Designing a nanobody against a retrotransposon protein from Cucumis melo var. makuwa

Target sequence: MKLKGKMDETEPMTETNGTVTDRSKYKKLEMPMFLGENPESWVYRAEHFFEINNLPESEKVKVAVVSFGQDEVDWYRWSHNRKKVESWEDLKSRMFEFFQTRDKRV

Starting nanobody, numbered sequentially like the target: DVQLVESGGGVVQPGGSLRLSCVASGYISSFFVMGWYRQAPGKEREKVAHIFREGGTDYADSAKGRFTISRDESKNTVYLQMNSLRPEDTAAYYCRARRFGSSQEYWGQGTLVTVSS

This is the structural model for those sequences.
Amino acid sequence: MKLKGKMDETEPMTETNGTVTDRSKYKKLEMPMFLGENPESWVYRAEHFFEINNLPESEKVKVAVVSFGQDEVDWYRWSHNRKKVESWEDLKSRMFEFFQTRDKRV
Amino acid sequence: DVQLVESGGGVVQPGGSLRLSCVASGYISSFFVMGWYRQAPGKEREKVAHIFREGGTDYADSAKGRFTISRDESKNTVYLQMNSLRPEDTAAYYCRARRFGSSQEYWGQGTLVTVSS
């Protein structure tokens, strides 16, 4: 006659949520989308993402481009077709040169 | 606010040429991308061509080799030269622009191109 009874299997998972939580933590740490604004700030966040996820150099450009908006992907395609993007440092340089706002009014 | 005004549409025979113009009310150097889209009745709007501030271009496969996008900053205008036109190019053509750092799109009201056999 006790009423401690919440004893069915619906509950409380005290088991290792850690494994699922660990995957959820990494999935919730998504790269922000690049929409052509503040490339230095976006790159800072992208590099933090690469470091947290231990991303190898060979995948950095691919992952970055997946996070571009559609117009930015079109820009990347044009840029890459003229001269192959060889590294993350190369992509960063092109992004800074092209997307830094120099003339955004009027 | 940015206004985009297209002109140059019309009726032309297959194999003919037209040049579309899109005049912007602001300086076109302030846009990351400008371009042309088209929509035939009953179909989805599709990209035709983009031009980026520094002159780079990107074309849909249906436009490559026949259409050329260009710009003239002194006239604040983007052009689409359309050669070797075909009946399937019949559509309303829309100018589109987007400023750096913004997802806000600006669209013109469109200009109609009809390629009649």

Every structure and binding outcome here is a computer prediction; nothing is measured in the laboratory.

Step 1. Q: In the binder's CDR2, Phe52 rests against the target's Asp74, Trp75 and Phe98. What do you predict Phe52Trp does to engagement?
A: Probably no change, so the starting design remains our template, the best so far. The larger ring also reaches target Trp78, but binder His50 loses its hydrogen bond to target Asp74, and binder Asp58 its contacts with target Asp74 and Arg77. These may cancel out.

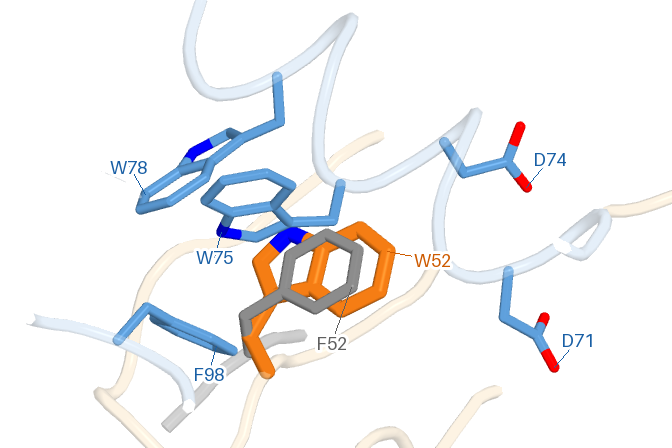
Phe52Trp near target Asp74, Trp75, Trp78 and Phe98, with the old side chain gray, the new one orange and target residues blue. Throughout, dashed lines are the polar contacts of just the one model drawn; some don't hold up in repeat predictions, and the text doesn't count them.

Step 2. Q: Binder Tyr27, in CDR1, touches target Val106. Binder Arg98, in CDR3, forms salt bridges with the target's Asp71 and Glu72 and a hydrogen bond to its Leu35 backbone. Say we engineer Tyr27Ile/Arg98Asn: gain, loss or no real change?
A: A predicted loss, and the template stays. The binder has no reliable placement. Neutral asparagine cannot form salt bridges, a plausible cause, though the two mutations are not separated.

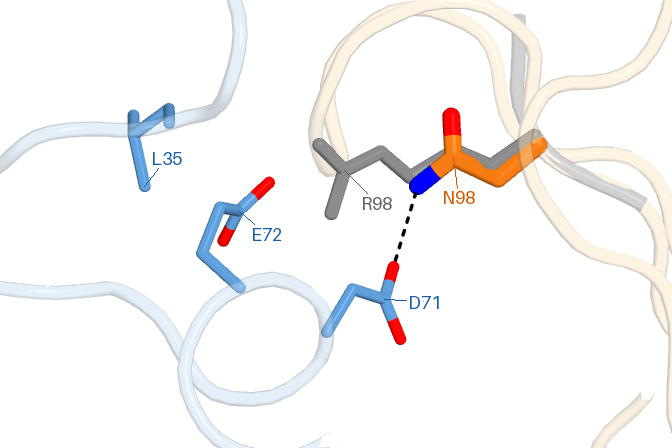
Arg98Asn with target Leu35, Asp71 and Glu72.

Step 3. Q: Arg53, in the binder's CDR2, lies near another positive charge, target Arg102. Can you help me understand how Arg53Ala affects recognition?
A: Predicted recognition improves, and this becomes the template. Ala53 nestles against the target's Phe98 and Arg102, while binder Phe32 gains target Trp75 and binder Phe100 gains target Arg102. Removing the repulsion probably lets the surfaces close up.

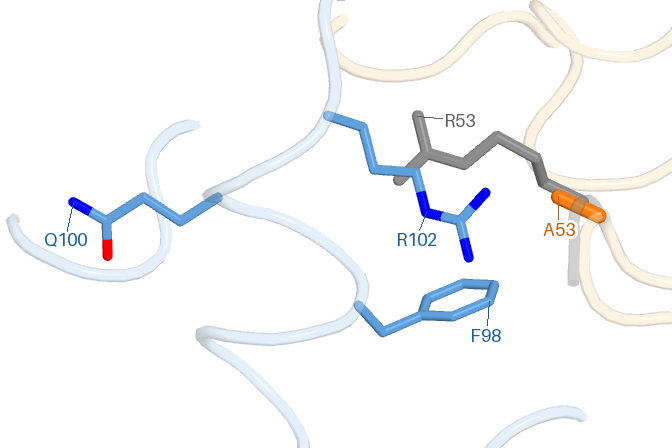
Arg53Ala with target Phe98, Gln100 and Arg102.

Step 4. Q: Binder Phe32, in CDR1, lies against the target's Asp71, Glu72, Trp75, Phe98 and Phe99. Binder Arg96, in CDR3, pairs with target Asp71. Predict the consequence of Phe32Arg/Arg96Ser.
A: Probably much weaker engagement, so both are dropped. No trustworthy complex emerges. An aromatic anchor and a salt bridge disappear together, and either could be responsible.

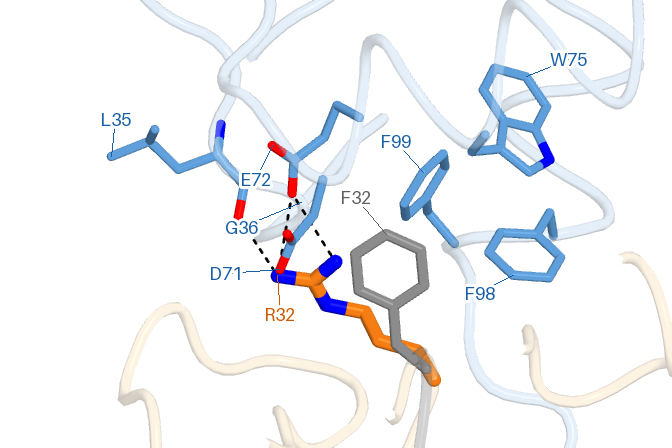
Phe32Arg with target Asp71, Glu72, Trp75, Phe98 and Phe99.

Step 5. Q: In the binder's CDR3, Phe100 contacts target Phe98 and Arg102, and the Ser103 backbone hydrogen-bonds to target Glu37. Suppose we build Phe100Lys/Ser103Arg: does binding gain, lose or hold?
A: It is predicted to lose, and we keep the template. Lys100 only grazes target Thr101, Arg103 leans on target Leu35, and a salt bridge from binder Glu54 to target Arg102 disappears. Lysine seems a poor substitute for a ring here, although either mutation may contribute.

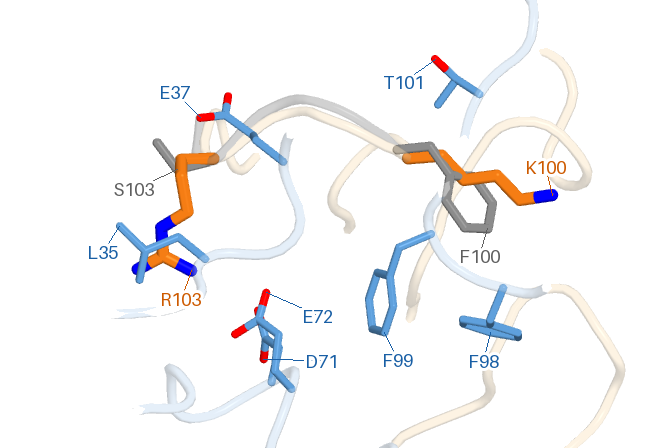
Phe100Lys/Ser103Arg with target Leu35, Glu37, Phe98, Phe99 and Thr101.

Step 6. Q: Binder Arg98 holds the target's Asp71, Glu72 and Leu35 backbone. I wonder, what does Arg98His alone do to recognition?
A: Recognition suffers in the prediction, so arginine stays. His98 touches and hydrogen-bonds to target Asp71, but both salt bridges and the backbone bond are gone, and binder Phe32 leaves target Trp75. Shorter and mostly neutral, histidine probably cannot satisfy two acids as arginine does.

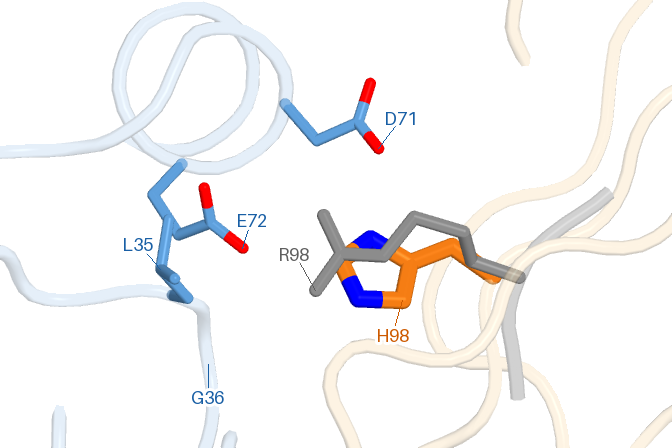
Arg98His with target Leu35, Gly36, Asp71 and Glu72.

Step 7. Q: In the binder's CDR3, Arg96 forms a salt bridge with target Asp71, and Ser102 brushes target Glu37. What do you expect from Arg96Gln/Ser102Pro?
A: Probably far weaker engagement, and neither is kept. The binder finds no dependable position. As in step 4, the charge at binder position 96 is gone, which suggests that it matters, but proline could also distort the loop.

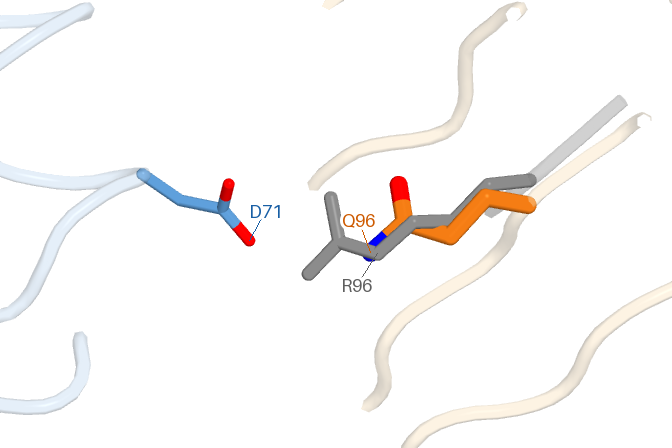
Arg96Gln with target Asp71.

Step 8. Q: Binder Gly56, in CDR2, skims target Trp78, while binder Arg98 grips the target's Asp71, Glu72 and Leu35 backbone. Say we introduce Gly56His/Arg98His: gain, loss or neither?
A: A large predicted loss, leaving the template unchanged. His56 presses on target Trp78, and His98 hydrogen-bonds to target Leu35 and Asp71 without salt bridges. Binder His50 loses its bond to target Asp74. The drop exceeds that of Arg98His alone, so replacing the glycine probably adds its own cost.

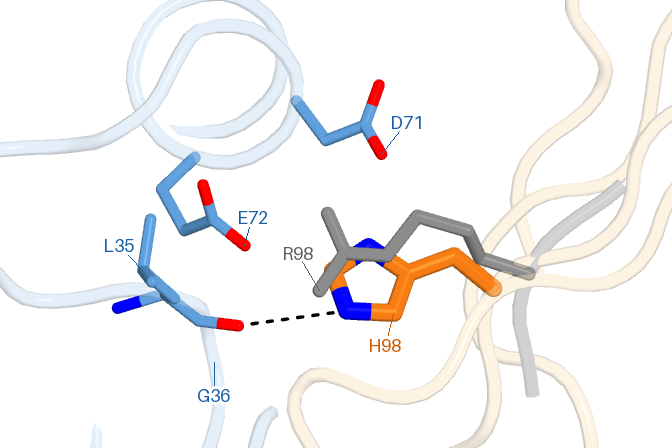
Arg98His with target Leu35, Gly36, Asp71 and Glu72.

Step 9. Q: Binder Phe32 covers target Asp71, Glu72, Trp75, Phe98 and Phe99. Binder Asp58, in CDR2, pairs with target Arg77 but sits against the like-charged target Asp74. How does Phe32Trp/Asp58Thr affect recognition?
A: Modelled recognition improves, and both enter the template. Trp32 keeps the old contacts except target Trp75. Thr58 gives up the salt bridge and hydrogen-bonds to target Asp74, while binder Phe52 gains target Trp78 and Phe98. Relieved repulsion and a broader ring could both help; we cannot divide the credit.

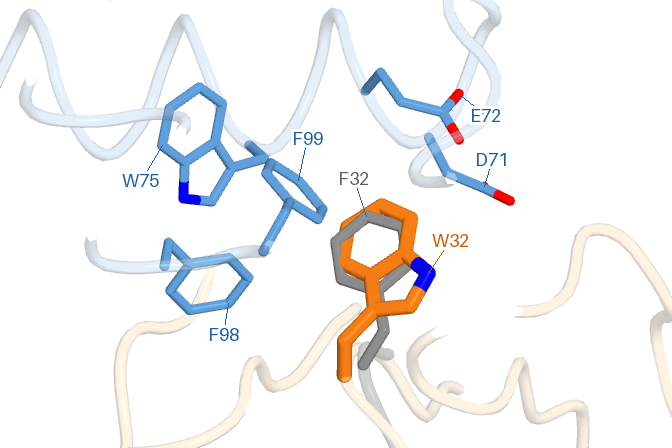
Phe32Trp with target Asp71, Glu72, Trp75, Phe98 and Phe99.

Step 10. Q: Binder Phe52 now touches target Asp74, Trp75, Trp78 and Phe98. Predict the effect of Phe52Trp on this template.
A: Probably weaker engagement, so phenylalanine stays. Trp52 meets the same residues, and binder Phe100 loses target Phe98. In step 1 the larger ring added target Trp78; with that contact already made, the extra bulk seems only to disturb other contacts.

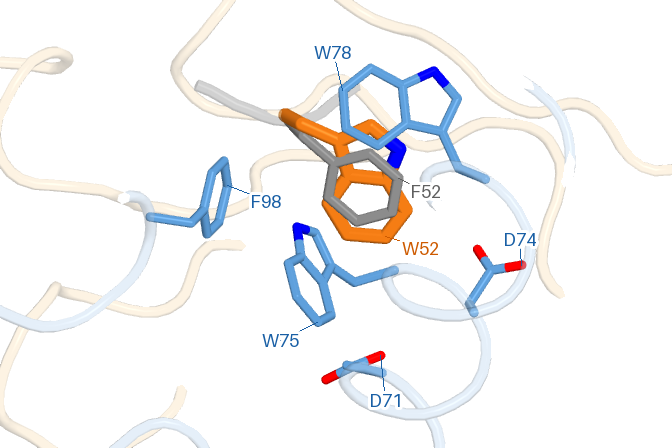
Phe52Trp with target Asp71, Asp74, Trp75, Trp78 and Phe98.

Step 11. Q: Binder Glu54, in CDR2, has no lasting target contact in this template. If we make Glu54Asn, is it a gain, a loss or no real change?
A: A predicted gain, and we carry it forward. Asn54 settles against target Trp78 and Phe98. A shorter, neutral amide probably sits beside these rings more easily than a carboxylate, which prefers water.

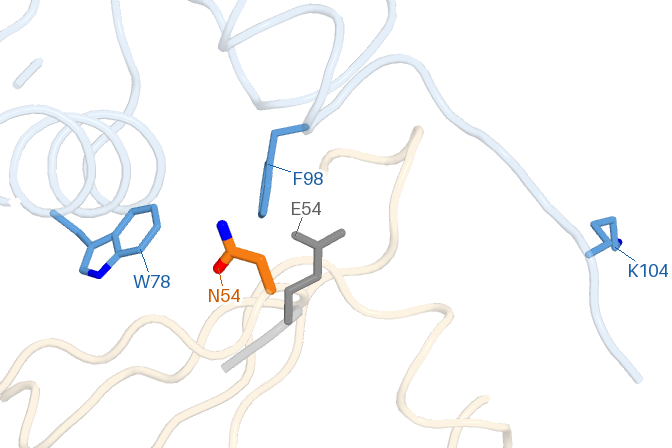
Glu54Asn with target Trp78, Phe98 and Lys104.

Step 12. Q: Binder Tyr27 now lacks a stable target contact, and binder Thr57, in CDR2, just brushes target Trp78. Can you tell me what Tyr27Arg/Thr57Phe does to recognition?
A: Predicted recognition looks essentially the same, and the template stands. Arg27 finds no regular partner, and Phe57 still only brushes target Trp78. Both positions seem peripheral.

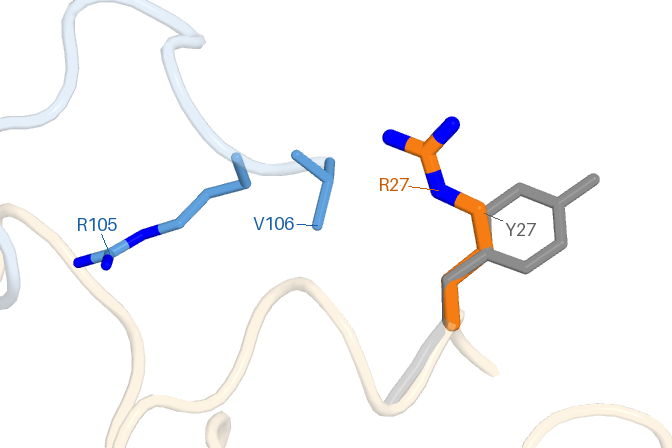
Tyr27Arg with target Arg105 and Val106.

Step 13. Q: Binder Gly56 and Thr57 each lightly touch target Trp78. Predict the consequence of Gly56Arg/Thr57Leu.
A: Probably much weaker engagement, and we discard both. Arg56 lies on target Trp78, while Leu57 has no consistent contact. Binder Phe52 loses target Trp78, and binder Thr58 no longer rests against target Asp74. Since position 57 accepted a ring in step 12, suspicion falls on replacing the glycine, though this pair cannot prove it.

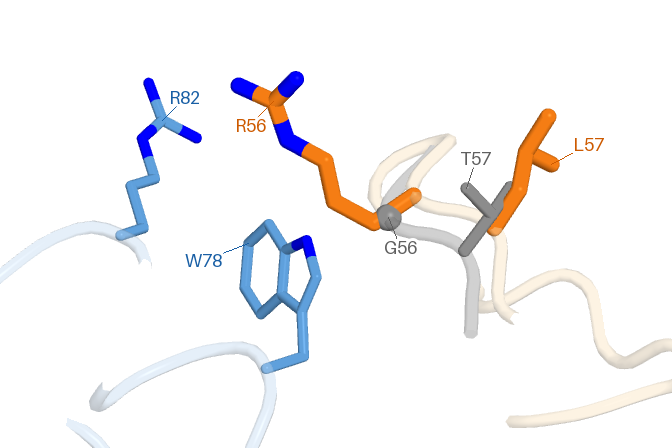
Gly56Arg/Thr57Leu with target Trp78 and Arg82.

Step 14. Q: Binder Tyr27 has no firm partner, while binder Phe100 rests on target Phe98 and Phe99. Say we engineer Tyr27Phe/Phe100Ile: gain, loss or no real change?
A: A computed loss, so the template remains. The binder shifts, Phe27 stays unengaged, and Ile100 merely grazes target Glu37. Binder Ala53 also loses target Phe98. Position 100 is the likelier cause: like lysine earlier, isoleucine misses the target's rings, so hydrophobicity alone may not suffice.

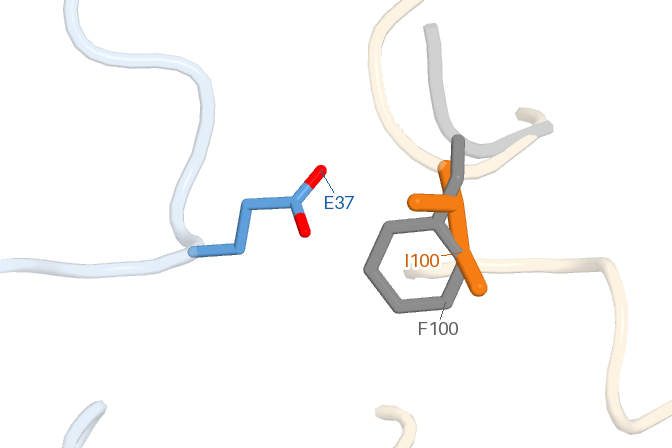
Phe100Ile with target Glu37, the old binder laid onto the new pose.

Step 15. Q: Binder Gly56 makes only glancing contact with target Trp78. I wonder how Gly56Trp changes recognition?
A: Recognition is predicted to suffer, and glycine stays. Trp56 reaches target Trp75, Trp78 and Phe98, but the binder moves. Its Trp32 stops lying against target Asp71 and Glu72, though it gains a hydrogen bond to the latter, and its His50 loses the bond to target Asp74. As in steps 8 and 13, a bulky side chain here seems to win local contact by unsettling its neighbours.

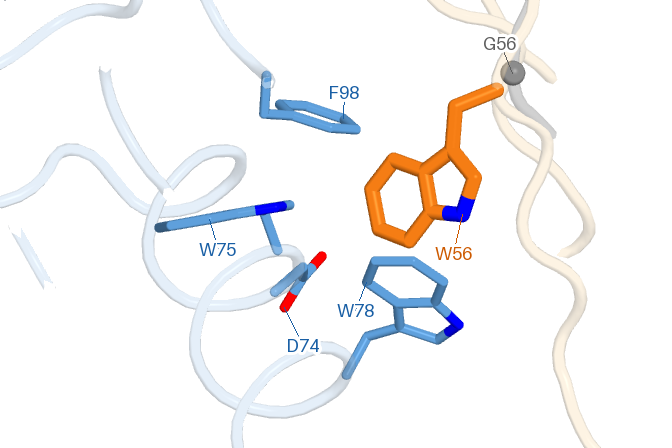
Gly56Trp with target Asp74, Trp75, Trp78 and Phe98, the old binder laid onto the new pose.

Step 16. Q: Binder Gly101, in CDR3, skims target Gly36 and Glu37. What do you predict for Gly101Glu?
A: Probably no change in engagement, and it is not adopted. Glu101 grazes the same residues plus target Arg102, without a salt bridge. It probably remains largely in water.

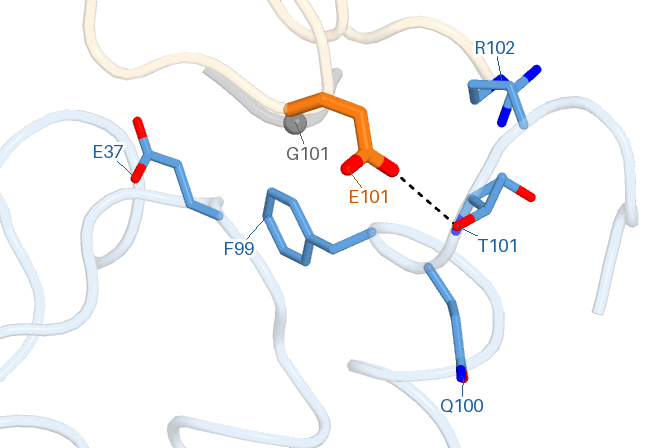
Gly101Glu with target Glu37, Phe99, Thr101 and Arg102.

The best design is the template from step 11, carrying Phe32Trp/Arg53Ala/Glu54Asn/Asp58Thr. It is predicted to bind far better than the start, with a confidently modelled interface.

Final sequence: DVQLVESGGGVVQPGGSLRLSCVASGYISSFWVMGWYRQAPGKEREKVAHIFANGGTTYADSAKGRFTISRDESKNTVYLQMNSLRPEDTAAYYCRARRFGSSQEYWGQGTLVTVSS

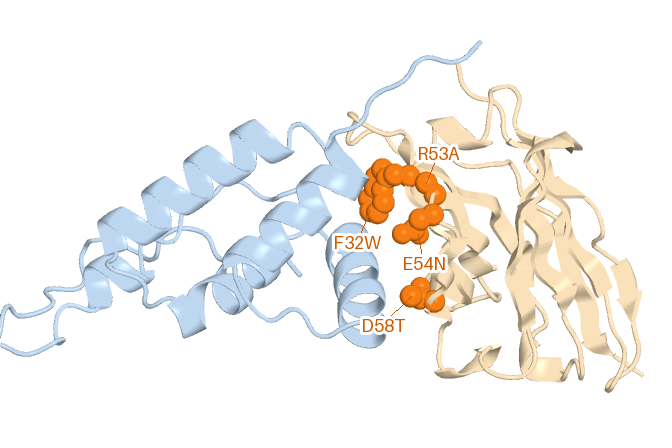
The final complex, with the target pale blue, the binder pale orange and side chains that differ from the start as orange spheres.

What does this target want from a binder? At its acidic helical residues, the predictions favor positive charges and hydrogen-bond partners. Binder Arg96 and Arg98 pair with target Asp71, and Arg98 also holds target Glu72 and the Leu35 backbone. Binder Lys47, in the framework, forms a salt bridge with target Asp74, to which binder His50 and Thr58 hydrogen-bond.

Against the target's aromatic patch of Trp75, Trp78, Phe98 and Phe99, the predictions favor rings at binder positions 32, 52 and 100, here tryptophan, phenylalanine and phenylalanine, with small, neutral Ala53 and Asn54 alongside. They argue against like charges facing target Arg102 or Asp74, against giving up the binder's Arg96, Arg98 or Phe100, and against extra bulk at its Phe52 or Gly56. Binder positions 27, 57 and 101 appear more tolerant, but show no predicted benefit from the changes tried.